Fitting a nanobody to the chaperone CsuC

How can a binder cover exposed hydrophobic side chains while satisfying the polar and charged groups among them? That is the problem posed by this patch of strands and loops on CsuC, a type 1 pili usher pathway chaperone from Gammaproteobacteria. All structures and binding effects described here are computed, not measured.

Target sequence: MKIFTKALFLSLFTLLPSAALCGQLTVSPLIMKMSPSQPNAAYKLKNGSSQDGFYQIQLFAWEQGDDGENRLLQQDDLIITPPVTLIPGNEEQLVRVIQKNPQPSDSEKSYRLVISEVPDTESDQGANLKVLLRMSLPLFVGTPEQNHTLSVSLQDGTLRIRNTGTAHARVSNAYWQAPNQDKKFAIQEGLVGYVLPGRELLLPIETVPAESTVASFSASINGTPFTLLVKDSPK

Starting nanobody, the first working design: EVQLVESGGGLVQPGRSLTLSCAASGFTVSDNVMGWYRQAPGKQRELVAAIKGDRTAYADSVKGRFTISRDNAKNSIYLQMNSLRPEDTALYYCAAFDTRPPLWYWGQGTQVTVSS

Predicted complex (target, then binder):
């Protein structure tokens, strides 16, 4: 009878999800940074599957709307090569990015690399439809002098994170605090979003307790912790 | 020197068929990735079909209507286009990727126009 209790303890340790390993293409780097003085870069695409795959590779200009909506636009600034490739199982392919006319600009330019699996005839079987890979990865062209400049305001339960700077802000691990309190109220673990130059990120916070005031917003910005005072905290 | 020469474009009525050809020189089609792209006015250049060895792939918009094929003896690829629609109107490009060296080549394009 005492043997069953030890077996139950061991089974609880092994319930970690493994969904992240299924049919994966690995891309390095996940965030590409280029400058006009370094006009060439390369991605490494590794097919972690045992199956060959066709991949289309596209590069779009990235625009953010006033509501934080992402738009991908045709662009002529950058050349991507190859635009399509077959990557055999467990093999790698280099993908090169080339600036056609490298020129400084007032603000950082933002792009998205989109890698899409292209179906072949074997993967198009009726009841056994394959889930096709699609990745969208940020690419930035800028200089060290370009930086984000963030401010935060709150209206009707929505934080407005505005970037008046000249470079992107990648926002992650966000929380808020009330005045003179150590308690942190989590907003989102992991990636929250990007704020491109001159744009805003709107972040609804689900509930603010009726007696609480939002005094500060804290997050990791491009990997560095920041705390920003919240302007115009409504009552 | 790698050259890709497309041919077979033209004006056709909706529902008809057309075959595009791409002859390659300085490049062996059997060993490398080749494909057909198209660009309609005001739109981005898009992949239509790709081939390597016996493996083929198609854009969703043309799957079941278009067929890419290869003739190793003529060092050529083809695009058989069936059930043509006005939306297929575009400049069609042959493209090739050589893995050694890793270079990508384009042809000059051939115009396909589908209208009544």
């Amino acid at each position: 009878m005492k043997i069953f209790t030890k077996a139950l303890f061991l089974s609880l340790f092994t319930l970690l999800p493994s969904a992240a390993l299924c049919g994966q293409l690995t891309v390095s780097p996940l965030i590409m940074k280029m400058s006009p003085s370094q006009p060439n870069a390369a991605y490494k695409l590794k097919n972690g599957s045992s199956q060959d795959g066709f991949y289309q590779i596209q590069l779009f200009a990235w625009e953010q709307g006033d509501d934080g909506e992402n738009r991908l636009l045709q662009q002529d600034d950058l050349i991507i090569t190859p635009p399509v490739t077959l990557i055999p199982g467990n093999e790698e392919q280099l993908v090169r990015v080339i600036q056609k006319n490298p020129q400084p600009s007032d603000s950082e330019k933002s792009y998205r690399l989109v890698i899409s699996e292209v179906p072949d005839t074997e993967s198009d079987q009726g009841a056994n439809l394959k889930v096709l890979l699609r990745m969208s990865l940020p690419l930035f062209v800028g200089t060290p002098e370009q930086n984000h400049t963030l401010s935060v305001s709150l209206q009707d339960g929505t934080l407005r994170i505005r970037n008046t700077g000249t470079a992107h802000a990648r926002v992650s691990n966000a929380y808020w605090q009330a005045p003179n309190q150590d308690k942190k109220f989590a907003i989102q673990e992991g990636l929250v979003g990007y704020v491109l130059p001159g744009r805003e990120l709107l972040l609804p916070i689900e509930t603010v307790p009726a007696e609480s005031t939002v005094a500060s917003f804290s997050a990791s910005i491009n990997g560095t912790p920041f705390t920003l005072l919240v302007k115009d905290s409504p009552k | 020197e790698v050259q890709l020469v497309e041919s077979g474009g033209g004006l056709v009525q909706p529902g008809r068929s057309l075959t595009l050809s791409c002859a390659a020189s300085g490049f062996t089609v059997s060993d490398n990735v080749m494909g057909w792209y198209r660009q309609a006015p005001g739109k981005q250049r898009e992949l239509v079909a790709a081939i390597k060895g016996d493996r083929t792939a198609y854009a969703d918009s043309v799957k079941g209507r278009f067929t890419i094929s290869r003739d190793n003896a003529k060092n050529s690829i083809y695009l058989q286009m069936n059930s043509l629609r006005p939306e297929d109107t575009a400049l069609y490009y042959c493209a090739a990727f050589d893995t050694r060296p890793p270079l990508w080549y384009w042809g000059q394009g051939t115009q396909v126009t589908v209208s009544s």

Numbering is sequential along each chain, following no antibody scheme. Replacements are always in the binder.

1. What follows from Arg55Tyr with Ala57Ser? In CDR2, Arg55 forms salt bridges with target Asp52 and Asp120 and rests on target Phe54, while Ala57 lies against target Phe54 and Val118. The design is expected to be a much weaker binder. It has no reliable modelled pose; lost charge pairing is plausible, but either replacement could be responsible.

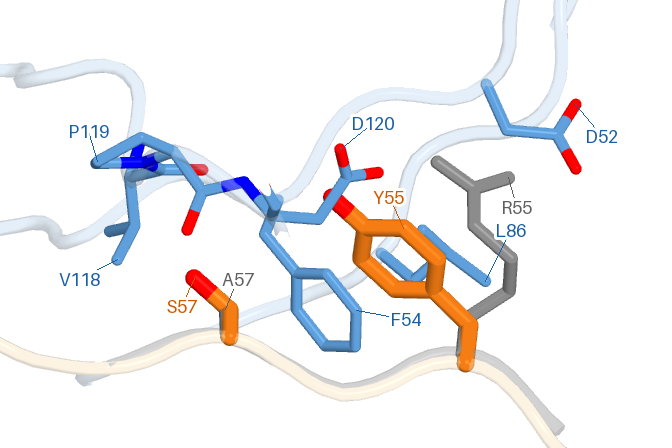
Arg55Tyr and Ala57Ser laid onto the earlier pose, with old side chains gray, new ones orange, and target residues including Asp52, Phe54, Val118 and Asp120 blue. Dashes in these pictures mark polar contacts in a single prediction; some don't hold up in repeat predictions, and the text doesn't count them.

2. What does Arg55Tyr do alone, replacing the partner of those two target aspartates while Ala57 stays? It is predicted to impair binding severely, again leaving the pose uncertain. This replacement therefore suffices for a large loss, probably because a neutral, rigid ring cannot pair with carboxylates as a flexible cation does.

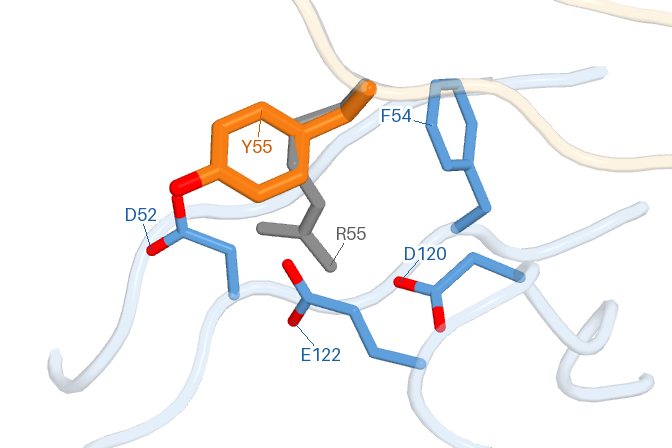
Arg55Tyr laid onto the earlier pose, near target Asp52, Phe54 and Asp120.

3. How does Arg55Lys fare with Tyr58Ile? Arg55 holds its salt bridges, whereas Tyr58, also in CDR2, only grazes target Val118 and Pro119. The pair is predicted to improve binding and gives the new working design. Lys55 bridges to target Asp52 and contacts target Phe54 and Leu86. Ile58 makes a backbone-to-backbone hydrogen bond with target Pro119 and leans on target Thr121, and binder Val33 meets target Val84. A closer fit may outweigh the lost salt bridges from binder positions 55 and 63 to target Asp120 and Asp124, respectively.

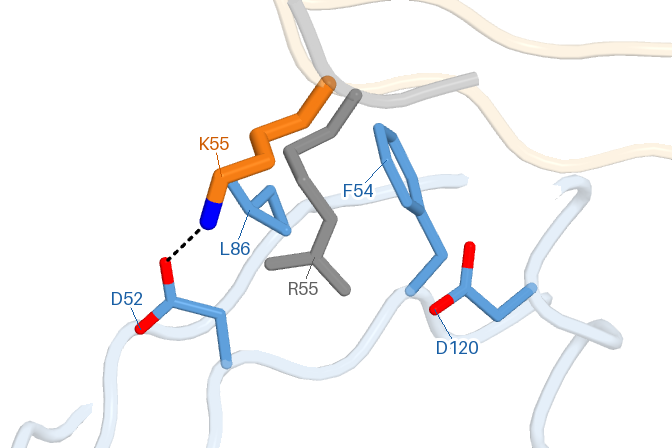
Arg55Lys with target Asp52, Phe54, Leu86 and Asp120.

4. What happens with Lys52Met and Lys55Leu? Both CDR2 lysines touch target Leu86, and Lys55 also engages target Asp52 and Phe54. The combination is predicted to be strongly deleterious, and no dependable pose emerges. Both new side chains are hydrophobic and uncharged, so losing positive charge near the target's aspartates is a likely cause, though their separate shares are unknown.

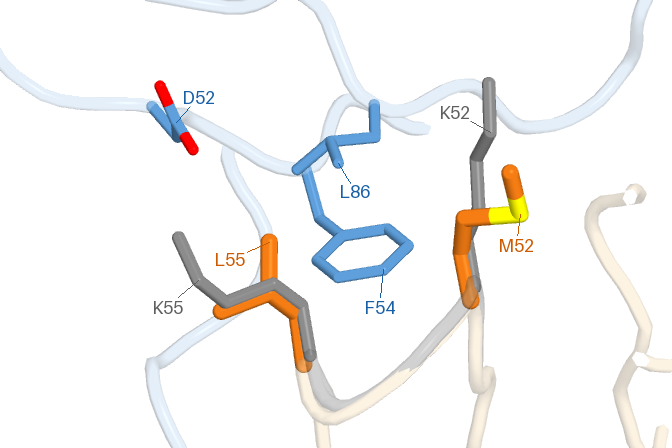
Lys55Leu and Lys52Met laid onto the earlier pose, beside target Asp52, Phe54 and Leu86.

5. What if Ile58Tyr restores the starting residue, where isoleucine bonds to the backbone of target Pro119 and touches target Thr121? This design is expected to be a weaker binder. Tyrosine keeps the backbone bond but loses the contact with target Thr121, suggesting that a compact aliphatic side chain fits this loop better. Ile58 stays.

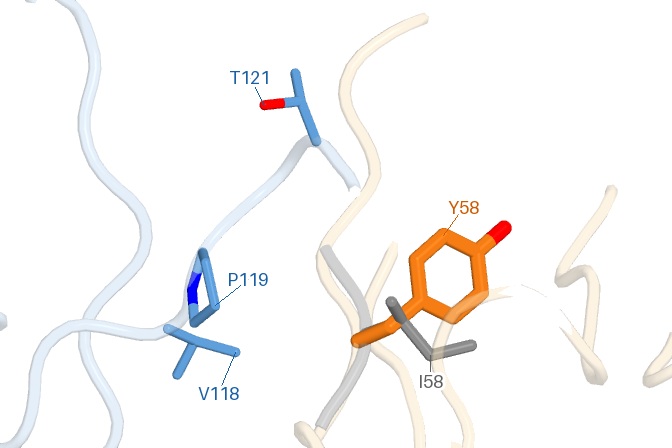
Ile58Tyr with target Val118, Pro119 and Thr121.

6. How do Ile51Asn, Thr56Pro and Ile58Leu act together in CDR2? Ile51 brushes target Phe54, Thr56 hydrogen-bonds to target Thr121, and Ile58 engages target Pro119 and Thr121. The set is predicted to impair binding greatly, and the nanobody cannot be placed with confidence. Proline removes a hydroxyl and a backbone NH, while asparagine may disturb the nanobody's own packing, but no single cause is isolated.

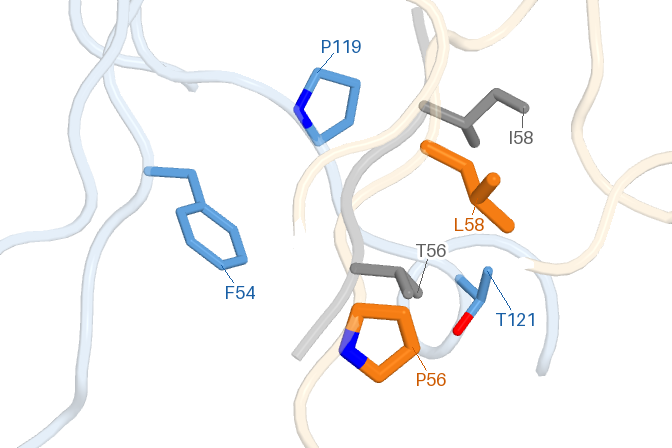
Ile58Leu and Thr56Pro with target Phe54, Pro119 and Thr121.

7. What comes of Lys52Ala, Ile58Leu and Phe97Ile? Lys52 rests on target Leu86, Ile58 meets target Pro119 and Thr121, and Phe97 in CDR3 lies against target Pro82. A weaker binder is expected. Ala52 touches target Phe54 and Leu86, and Ile97 spans target Pro82, Pro83 and Val84, but Leu58 lacks the backbone bond to target Pro119. That loss, or the missing lysine charge, may outweigh the wider packing.

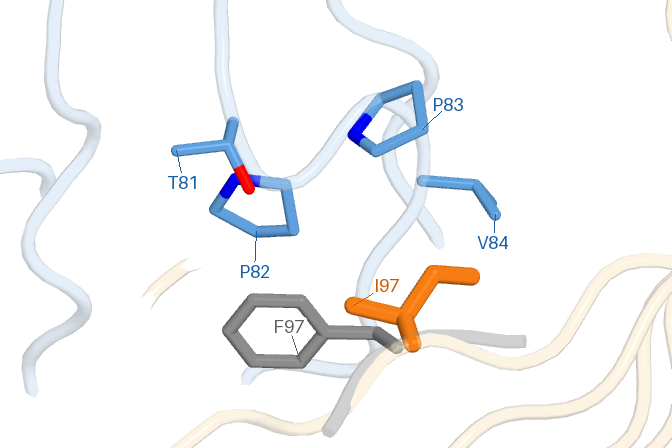
Phe97Ile with target Thr81, Pro82, Pro83 and Val84.

8. What is the effect of Pro102Gly, in CDR3, where proline sits against target Arg96? It is predicted to be neutral, and the working design keeps proline. Glycine only skims target Thr81 and Arg96, so the proline's contact probably contributes little.

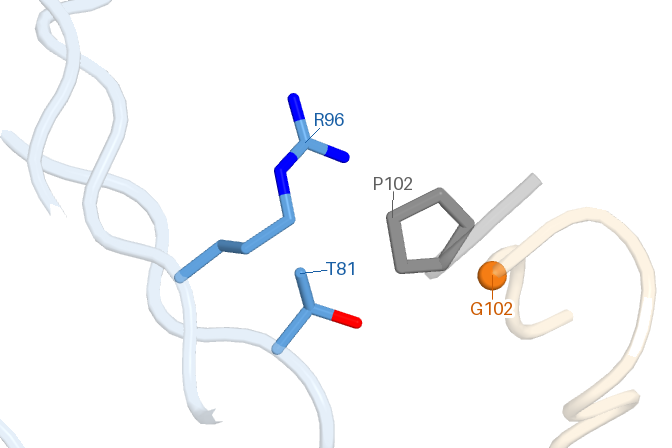
Pro102Gly with target Thr81 and Arg96.

9. How does Trp104Asp fare, given that this CDR3 tryptophan covers target Pro82, Pro83 and Val84? The replacement is predicted to be beneficial and joins the working design. Asp104 hydrogen-bonds to target Thr81 and nestles against that residue and target Pro83. A small polar partner for the threonine appears to be worth more here than broad aromatic cover.

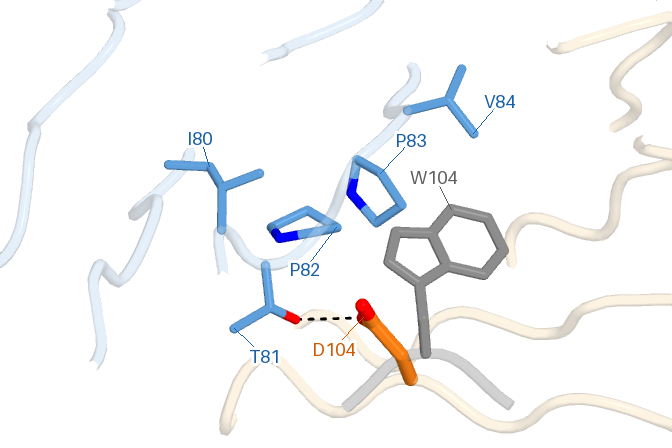
Trp104Asp with target Ile80 through Val84.

10. What does Pro101Arg do at a CDR3 position with no persistent target contact? Predicted binding is essentially unchanged, and proline is retained. Arginine finds no lasting partner either, which may explain the indifference. Elsewhere, binder Thr99 gains packing and a hydrogen bond with target Gln93, while binder Thr56 loses its backbone pairing with target Thr121.

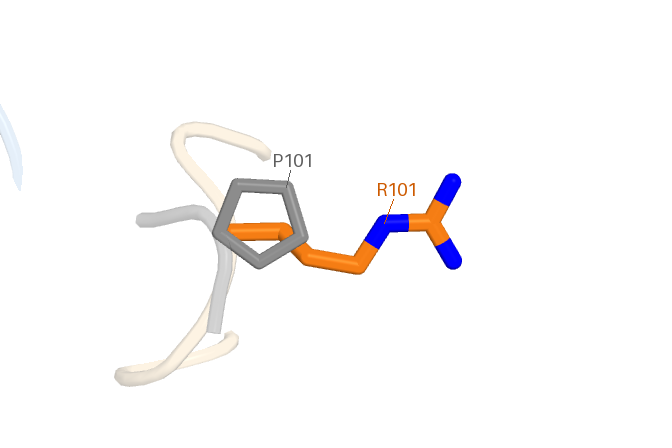
Pro101Arg, with no target residue close enough to be drawn.

11. What results from Lys55His with Asp104Thr? In the current working design, Lys55 lies on target Phe54 and Leu86, and Asp104 engages target Thr81 and Pro83. The pair is predicted to impair binding. His55 keeps that packing and hydrogen-bonds to target Asp52, and Thr104 still bonds to target Thr81. Some packing is gained elsewhere, but binder Leu47 leaves target Val118 and binder Ile58 loses its bond to target Pro119. These mixed contacts do not settle the cause; histidine's being mostly uncharged may contribute.

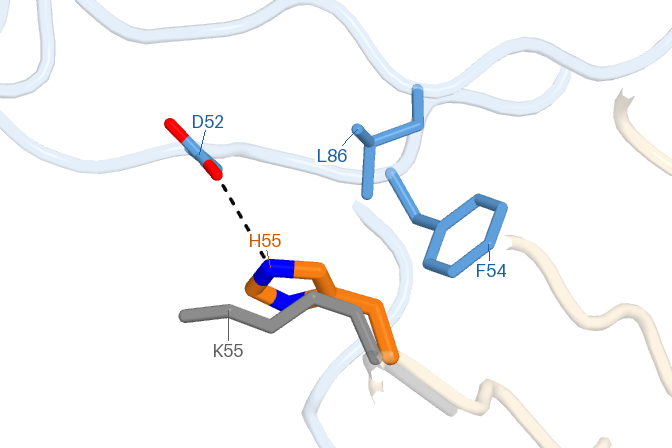
Lys55His with target Asp52, Phe54 and Leu86.

12. How does the interface respond to Ala57Trp, where alanine meets the hydrophobic target residues Phe54 and Val118? The design is expected to be a far weaker binder, with no trustworthy pose. The methyl group probably occupies a space too tight for an indole ring, however suitable its chemistry.

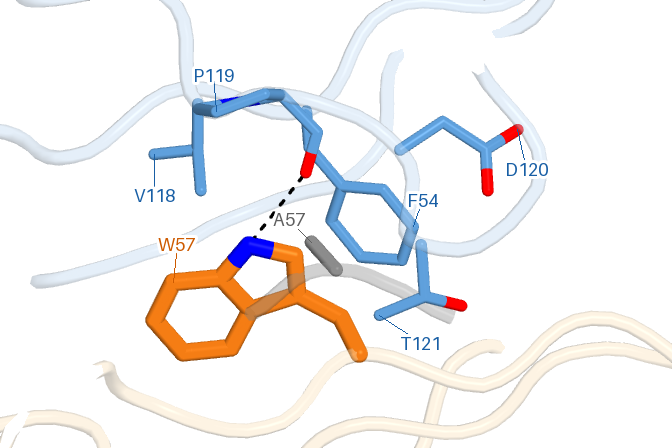
Ala57Trp with target Phe54 and Val118 through Thr121.

13. What about Ala57Gly, Phe97Asn and Asp104Trp together? Ala57 contacts target Phe54 and Val118, Phe97 now covers target Pro82 through Val84, and Asp104 bonds to target Thr81. The set is predicted to be neutral and is not carried forward. Gly57 makes only glancing contacts, Asn97 has no stable partner, and Trp104 lies on target Pro83 and Val84. Binder Lys63 gains a hydrogen bond to the backbone of target Asp120. Reversing design 9 at no net cost suggests compensation, which the contacts do not clearly explain.

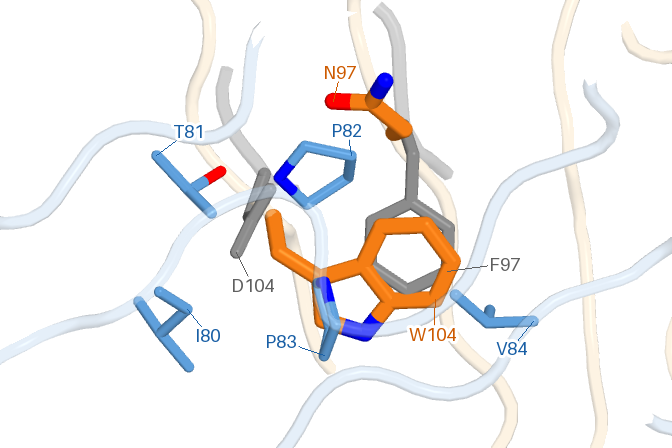
Asp104Trp and Phe97Asn with target Ile80 through Val84.

14. What follows from Ile58Leu, Pro102Tyr and Asp104Asn? Ile58 pairs with the backbone of target Pro119, Pro102 touches target Arg96, and Asp104 meets target Thr81 and Pro83. This is expected to be a stronger binder and becomes the working design. Tyr102 spreads over target Thr81, Pro82, Leu94 and Arg96, hydrogen-bonding to target Gln93 and the backbone of target Leu94. Asn104 keeps the aspartate's contacts and adds a bond to the backbone of target Ile80. Leu58 retains the backbone pairing and touches target Thr121. Tyrosine's reach and the amide's ability to donate hydrogen bonds may both help, but neither is tested alone.

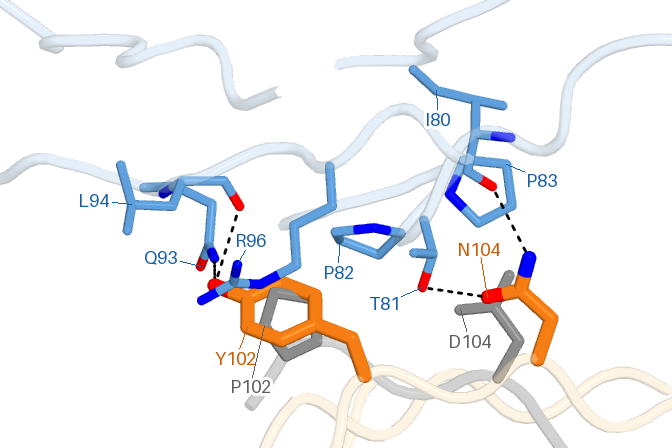
Pro102Tyr and Asp104Asn with target residues including Ile80, Thr81, Gln93, Leu94 and Arg96.

15. How do Leu58Asn and Asn104Arg fare? Leu58 engages target Pro119 and Thr121, while Asn104 hydrogen-bonds to target Ile80 and Thr81. The pair is predicted to be strongly deleterious. Asn58 preserves the leucine's contacts, and Arg104 touches target Thr81 and Pro83 but makes neither hydrogen bond. Those missing bonds are a plausible cause, although added polarity at binder position 58 may also cost something.

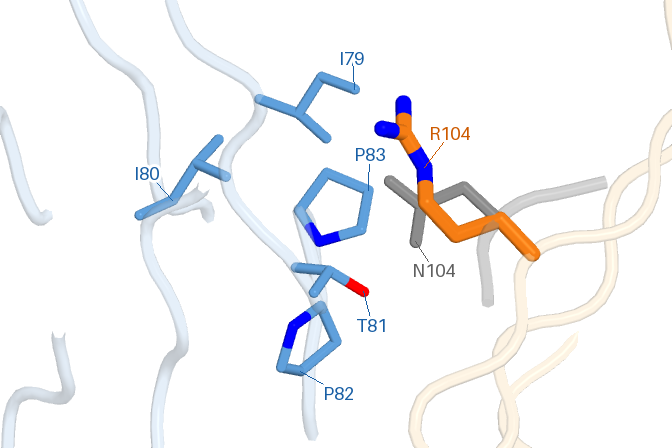
Asn104Arg with target Ile79 through Pro83.

Design 14 is the best overall and is expected to be a much stronger binder than the start. It carries Arg55Lys, Tyr58Leu, Pro102Tyr and Trp104Asn, and its interface is modelled with confidence.

Final sequence: EVQLVESGGGLVQPGRSLTLSCAASGFTVSDNVMGWYRQAPGKQRELVAAIKGDKTALADSVKGRFTISRDNAKNSIYLQMNSLRPEDTALYYCAAFDTRPYLNYWGQGTQVTVSS

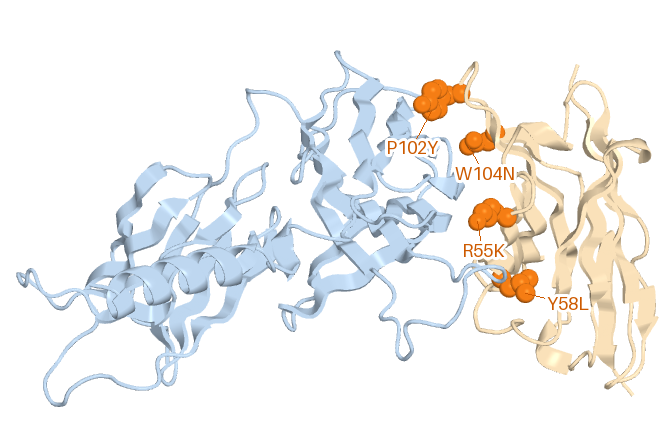
The whole final complex, with the target pale blue, the binder pale orange and side chains that differ from the start as orange spheres.

The predictions favor an interface carried by CDR2 and CDR3, supported by binder Val33, Gln44 and Leu47. In CDR2, they favor a flexible cation at position 55, near target Asp52 and Phe54, and a small residue at 57. Binder Thr56 and a branched aliphatic residue at 58 hold the target loop at Pro119 and Thr121, partly through backbone hydrogen bonds.

In CDR3, the favored combination places Phe97 against target Pro83 and Val84, tyrosine at 102 toward target Gln93 and Leu94, and asparagine or aspartate at 104 beside target Thr81. The predictions argue against uncharged residues at binder position 55, bulk at 57 and tyrosine at 58. Proline at 56 and arginine at 104 also look best avoided, though each appears only alongside other replacements.